Side-chain changes at the interface of a nanobody with a DUF2703 protein

The site on this target, a DUF2703 domain-containing protein from a Deltaproteobacteria bacterium, posed a problem of mixed chemistry. Nonpolar side chains lay among charged groups and exposed backbone, so a binder had to cover greasy surface without stranding polar atoms. All structures were computed, and each gain or loss in binding describes how a structure prediction model judged the interface, with nothing measured.

Target sequence: MRKILVEYLRLEKEGNTCSRCASSEDVVKRVVREFSEENPGVEIELKEIPLDEKRIGESNTLRINGKDIKEILKTGEEIKTLCVSGCDMIGGTMYCNSFVYKGKVVDSLPEEMLREALRLVIDKA

Starting nanobody sequence: QVQLQESGGGLVQAGGSLRLSCAASGTTFSRNHFGWYRQAPGKERELVAGIETNGSTGYADSVKSRFTISRDNAKNTVYLQMNSLKPEDTAVYYCAAEDLDYGGTLYWGQGTQVTVSS

Structure prediction before any mutation:
Amino acid sequence: MRKILVEYLRLEKEGNTCSRCASSEDVVKRVVREFSEENPGVEIELKEIPLDEKRIGESNTLRINGKDIKEILKTGEEIKTLCVSGCDMIGGTMYCNSFVYKGKVVDSLPEEMLREALRLVIDKA
Amino acid sequence: QVQLQESGGGLVQAGGSLRLSCAASGTTFSRNHFGWYRQAPGKERELVAGIETNGSTGYADSVKSRFTISRDNAKNTVYLQMNSLKPEDTAVYYCAAEDLDYGGTLYWGQGTQVTVSS
């Protein structure tokens, strides 16, 4: 049984998160479930980690076995974009992490990006 | 290069309404976050309303329920509907675009004056 730890970090305030983080988290939950079913020799533990306002800069971060997905896929440097629903939550201007996939900046985690990263992790073992 | 052209500003009585428009060109419109900012004399520029590529919106507390941001992808235009205007809303209003195809670079319009008389 191969064990993989997936961590998703997002801002949480009063039980809410920003829209891109909610979308990313939905993708993470679904893909982790589906990938586990498709790969019976693999056990994935998912940790959904709430962040307070002090750790805003880490919101919308995905790690596999402690390594950020952008390092696994070698997609380049960190990109932050204006996070309007996060600004609404904290009463100020907020920039959240975005993902870079196939040369495009996207706010929410693409399903195929996570699947590719998980495949790379299990293939290297 | 992103080009932003604001229109719809002017003089209005307190309690009145205005609709600002921001026409965008030189970019893939659907790949931009947009925001309306305002700057009153002697104050710093502040975000009033924003809209993400996915349609998510957010508002400053001072304008919630009175202002509505929207986007029309077919017309490459962002709107700010301003209802129940107050003298405190008097400012130059700026459209801003954050273009995801250029790493989230923020581009600004020239601004349009909104003056609310008491």

Numbering is sequential along each chain and follows no antibody scheme. At the start, R31 and H33 in the binder's CDR1 hydrogen-bonded to the target's V105 backbone and D107, respectively. CDR2 reached target S19, V84 and D88, and framework K64 formed a salt bridge with D88. CDR3 rested on target T81, L82 and V105. Each variant was compared with the best design so far, called the template, and every change named is in the binder.

The first variant, G58D in CDR2, made the modelled interaction much weaker. The glycine had only grazed target V84 and D88, and with aspartate no reliable pose emerged. An acid near D88 could be repelled, or there may have been little room for a side chain.

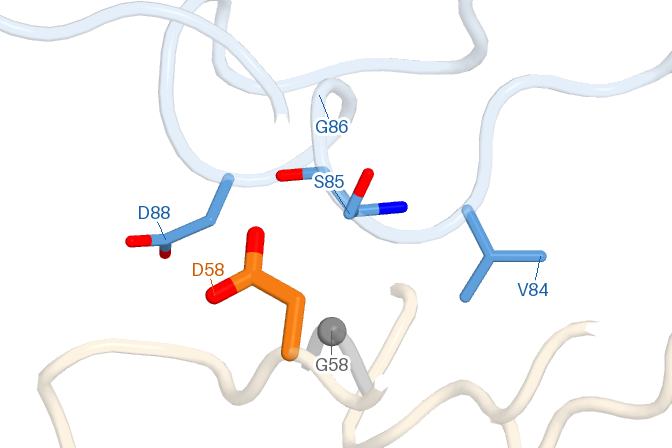
G58D near target V84, S85 and D88, with the old side chain gray, the new one orange and target residues blue. The close-ups each come from a single predicted structure, whose polar contacts are dashed; the text counts only contacts that most of the models share.

E52N, also in CDR2, fell far behind in the prediction. The glutamate had packed against target V84 and hydrogen-bonded to its backbone, despite lying near the like charge of D107. Asparagine removed that charge but left the binding mode uncertain, perhaps because the shorter side chain could not reproduce the fit against V84.

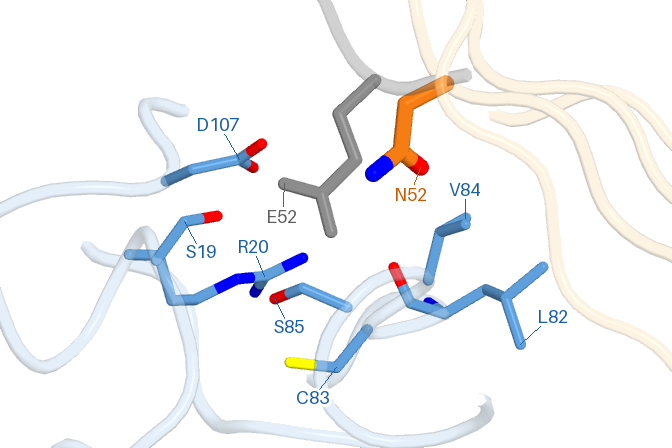
E52N with target R20, V84, D107 and their neighbours.

N54D outperformed the template in silico. This CDR2 asparagine had scarcely met target S19, whereas aspartate hydrogen-bonded to it, and binder H33 gained a bond to the target's L82 backbone. A carboxylate is a good acceptor for a serine hydroxyl, which may explain the gain. D54 was carried forward.

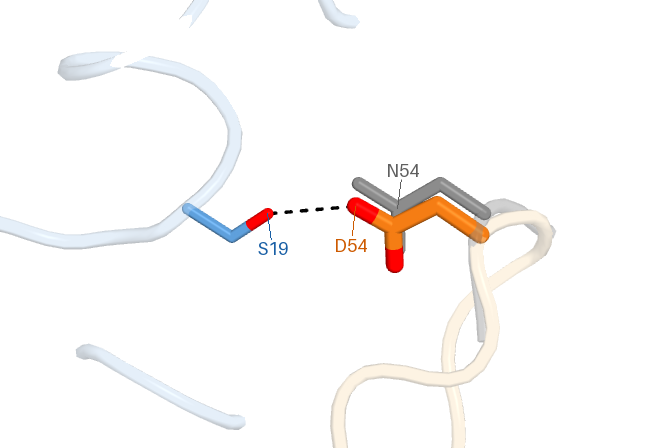
N54D beside target S19.

With G103M in CDR3, the modelled interaction became stronger. Glycine had made only glancing contact with target I79 and V105, and methionine packed against both. Its flexible, nonpolar chain probably covered hydrophobic surface that had been left open. M103 joined the template.

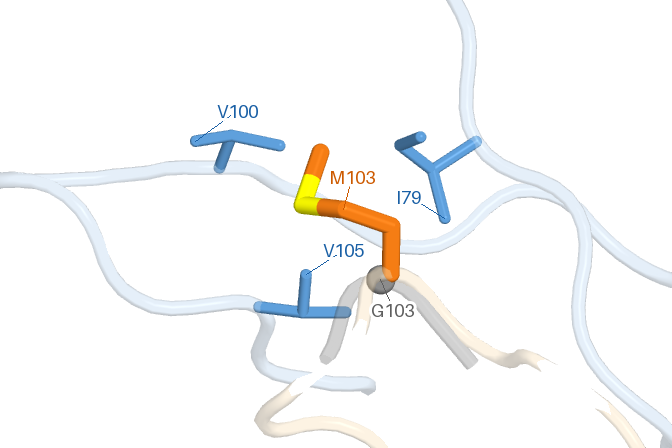
G103M among target I79, V100 and V105.

L100I was predicted to destabilize the complex severely. The CDR3 leucine had lain against target T81 and V105, but its isomer yielded no dependable pose. Isoleucine is similarly hydrophobic and branches closer to the backbone, so shape was the likely difficulty.

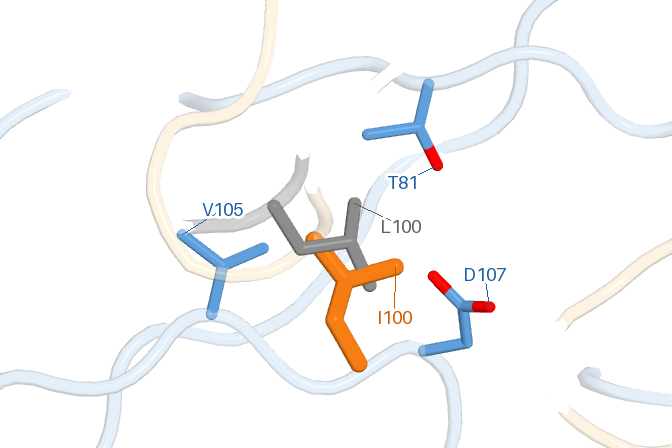
L100I, laid onto the template's pose, with target T81, V105 and D107.

A variant combining G50N, T53I and G58Y underperformed badly in silico. All three CDR2 residues had been at the edge of contact: G50 with target V84, T53 with D107, and G58 with V84 and D88. The model could not place the variant with confidence. Replacing both glycines may have crowded V84, although no single change could be blamed.

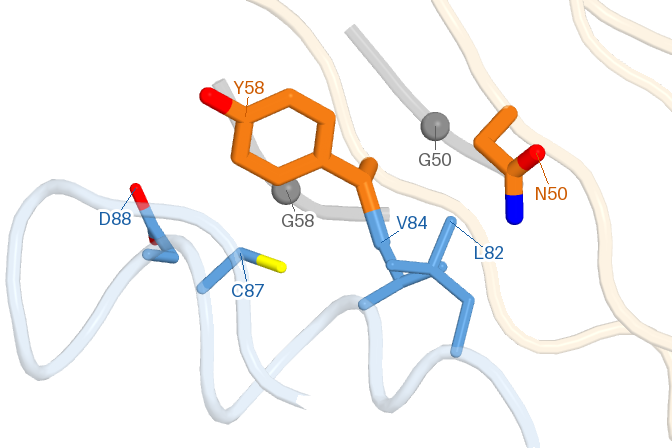
G58Y and G50N near target L82, V84, C87 and D88.

Together, R31Y, I51W and E52Y came out far behind in the prediction. In the template, R31 bonded to the target's V105 backbone, I51 brushed V84, and E52 had added a salt bridge with target R20 to its V84 contacts. No convincing pose remained. Lost polar contacts and added aromatic bulk were both plausible causes.

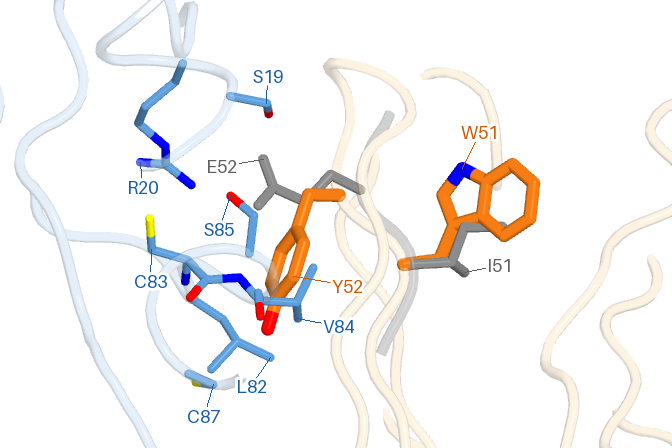
E52Y and I51W, laid onto the template's pose, near target S19, R20 and V84.

S56N in CDR2 weakened the modelled interaction greatly. Asparagine kept the hydrogen bond that serine had made to target S19, while binder H33 lost its bond to the L82 backbone. These small differences did not readily explain so large a drop.

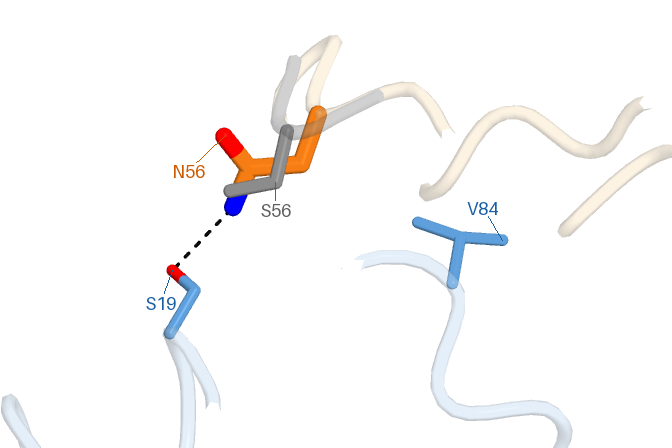
S56N with target S19 and V84.

S56N combined with E98Q and Y102R was predicted to stabilize the complex. N56 again bonded to target S19. In CDR3, E98 had packed on target T81 and L82 and bonded to the L82 backbone. Q98 kept that bond and the T81 packing, gave up the L82 packing, and added a bond to the K80 backbone. An amide can donate as well as accept hydrogen bonds, which suits exposed backbone. Neither tyrosine nor arginine at 102 touched the target steadily.

Elsewhere, binder H33 traded its L82 backbone bond for packing on L82, framework Y37 bonded to target Y95, M103 reached target V100, and E52 lost its salt bridge with R20. Since S56N alone had been unfavorable, the gain presumably depended on E98Q, Y102R or the combination. All three changes entered the template.

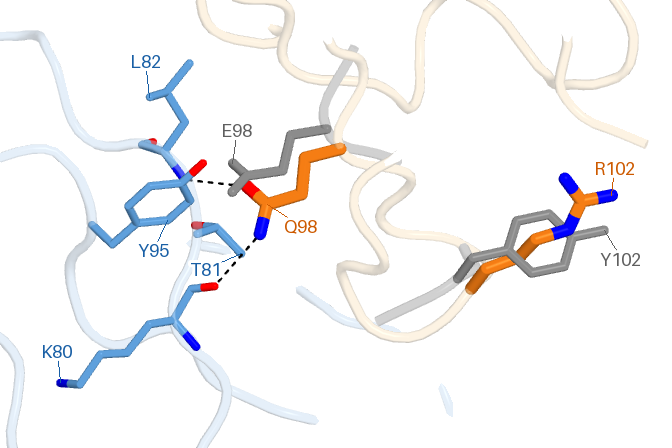
E98Q and Y102R with target K80, T81, L82 and Y95.

G50D left the modelled interaction far weaker. The glycine had lightly touched target L82 and V84, and aspartate gave no credible pose. A carboxylate may have been both too large and too costly to bury beside these nonpolar residues.

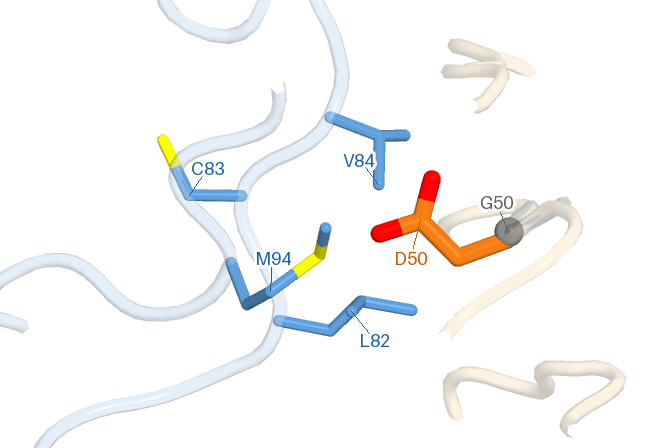
G50D, laid onto the template's pose, near target L82, C83, V84 and M94.

M103I underperformed the template by a wide margin in silico. Isoleucine still packed on target I79 and V105 but missed V100, suggesting that methionine's reach mattered. Binder H33 also lost its packing on L82, and Q98 its bond to the K80 backbone. The return of the salt bridge between E52 and target R20 did not compensate.

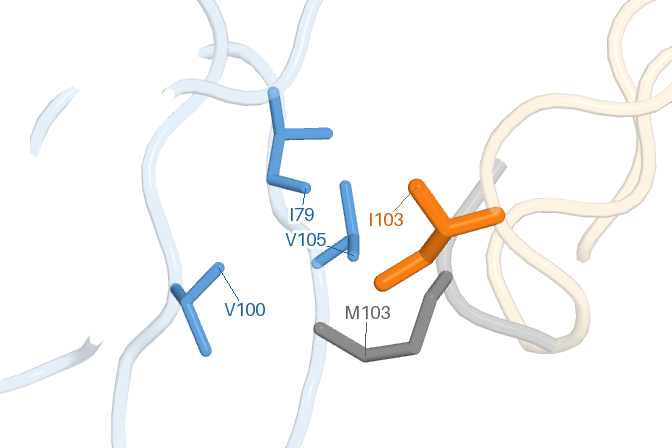
M103I among target I79, V100 and V105.

The combination of R31D, G58N and M103Y was predicted to be strongly destabilizing. It replaced the arginine bonded to the target's V105 backbone, the glycine beside V84 and D88, and the methionine covering I79, V100 and V105. With no trustworthy pose, the effects could not be separated.

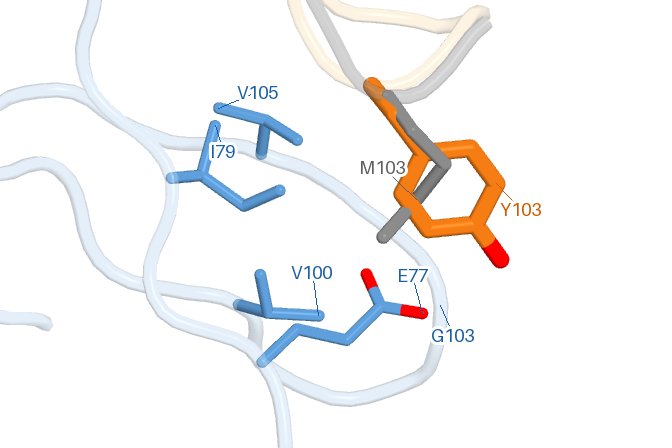
M103Y near target E77, I79, V100 and V105.

G104W in CDR3 finished far behind in the prediction. The glycine had just skimmed target V105, and tryptophan left the complex without a settled pose. The indole may not have fitted, or the loop may have needed glycine's backbone freedom.

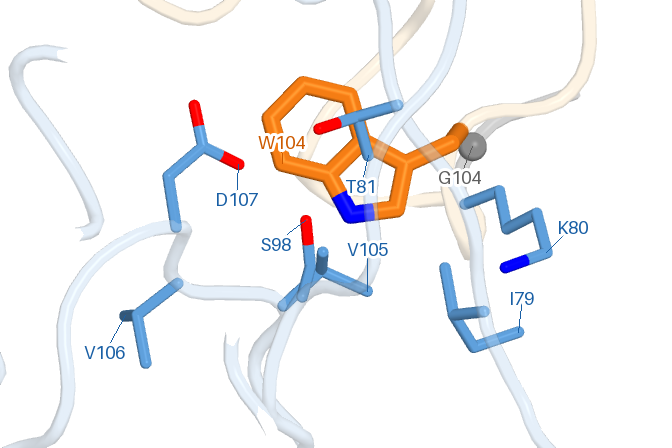
G104W, laid onto the template's pose, near target I79, T81, V105 and D107.

L100I, made this time on the updated template, again weakened the modelled interaction sharply. Leucine's packing on target T81 and V105 gave way to an uncertain pose, so the apparent preference for its shape held in both backgrounds.

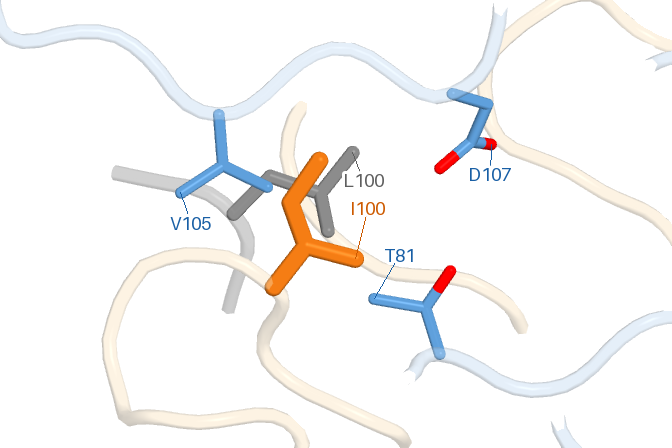
L100I with target T81, V105 and D107.

G50L underperformed heavily in silico. Unlike glycine, leucine packed on target L82, C83 and V84, and binder N56 and Q98 gained packing on V84 and L82, respectively. However, the bonds from Y37 to target Y95 and from Q98 to the K80 backbone disappeared. As with the other replacements here, added volume may have disturbed how the binder sat.

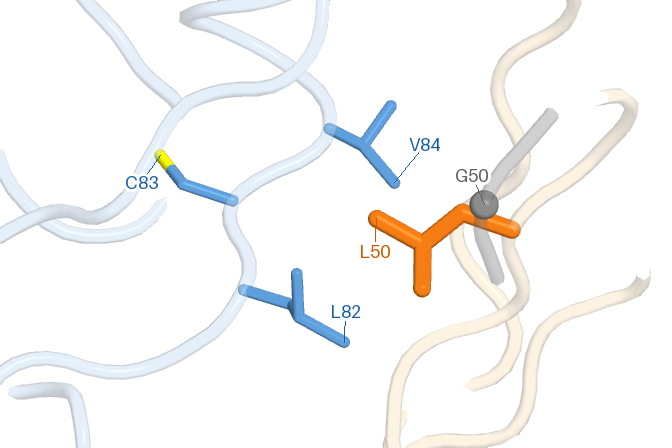
G50L against target L82, C83 and V84.

The best design overall carried N54D, S56N, E98Q, Y102R and G103M. It came out far ahead of the starting nanobody in the prediction, although the model was only moderately confident of its interface. The bond from D54 to target S19 was no longer among its steady contacts.

Final nanobody sequence: QVQLQESGGGLVQAGGSLRLSCAASGTTFSRNHFGWYRQAPGKERELVAGIETDGNTGYADSVKSRFTISRDNAKNTVYLQMNSLKPEDTAVYYCAAQDLDRMGTLYWGQGTQVTVSS

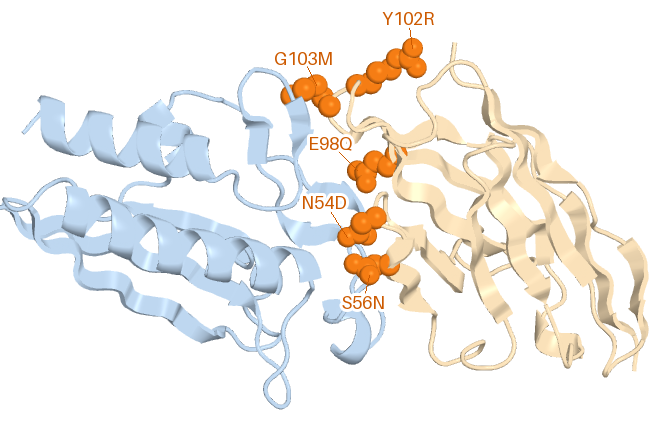
The final complex, with the target pale blue, the binder pale orange and side chains that differ from the start as orange spheres.

For this target, the predictions favored nonpolar side chains of particular shapes in CDR3: leucine at 100 against target T81 and V105, and a long, flexible methionine at 103 across I79, V100 and V105. They favored glutamate at 52 against target V84, and aspartate over asparagine at 54 near S19. The best model also placed polar partners on the target's backbone, with Q98 at K80 and L82, R31 at V105 and Y59 at D88, while H33, Y37 and N56 bonded to target D107, Y95 and S19. Support for Q98, N56 and R102 came only as a set. The predictions disfavored isoleucine at 100 or 103, asparagine at 52, S56N alone, and every variant that replaced glycine at 50, 58 or 104, even when the new side chain added packing.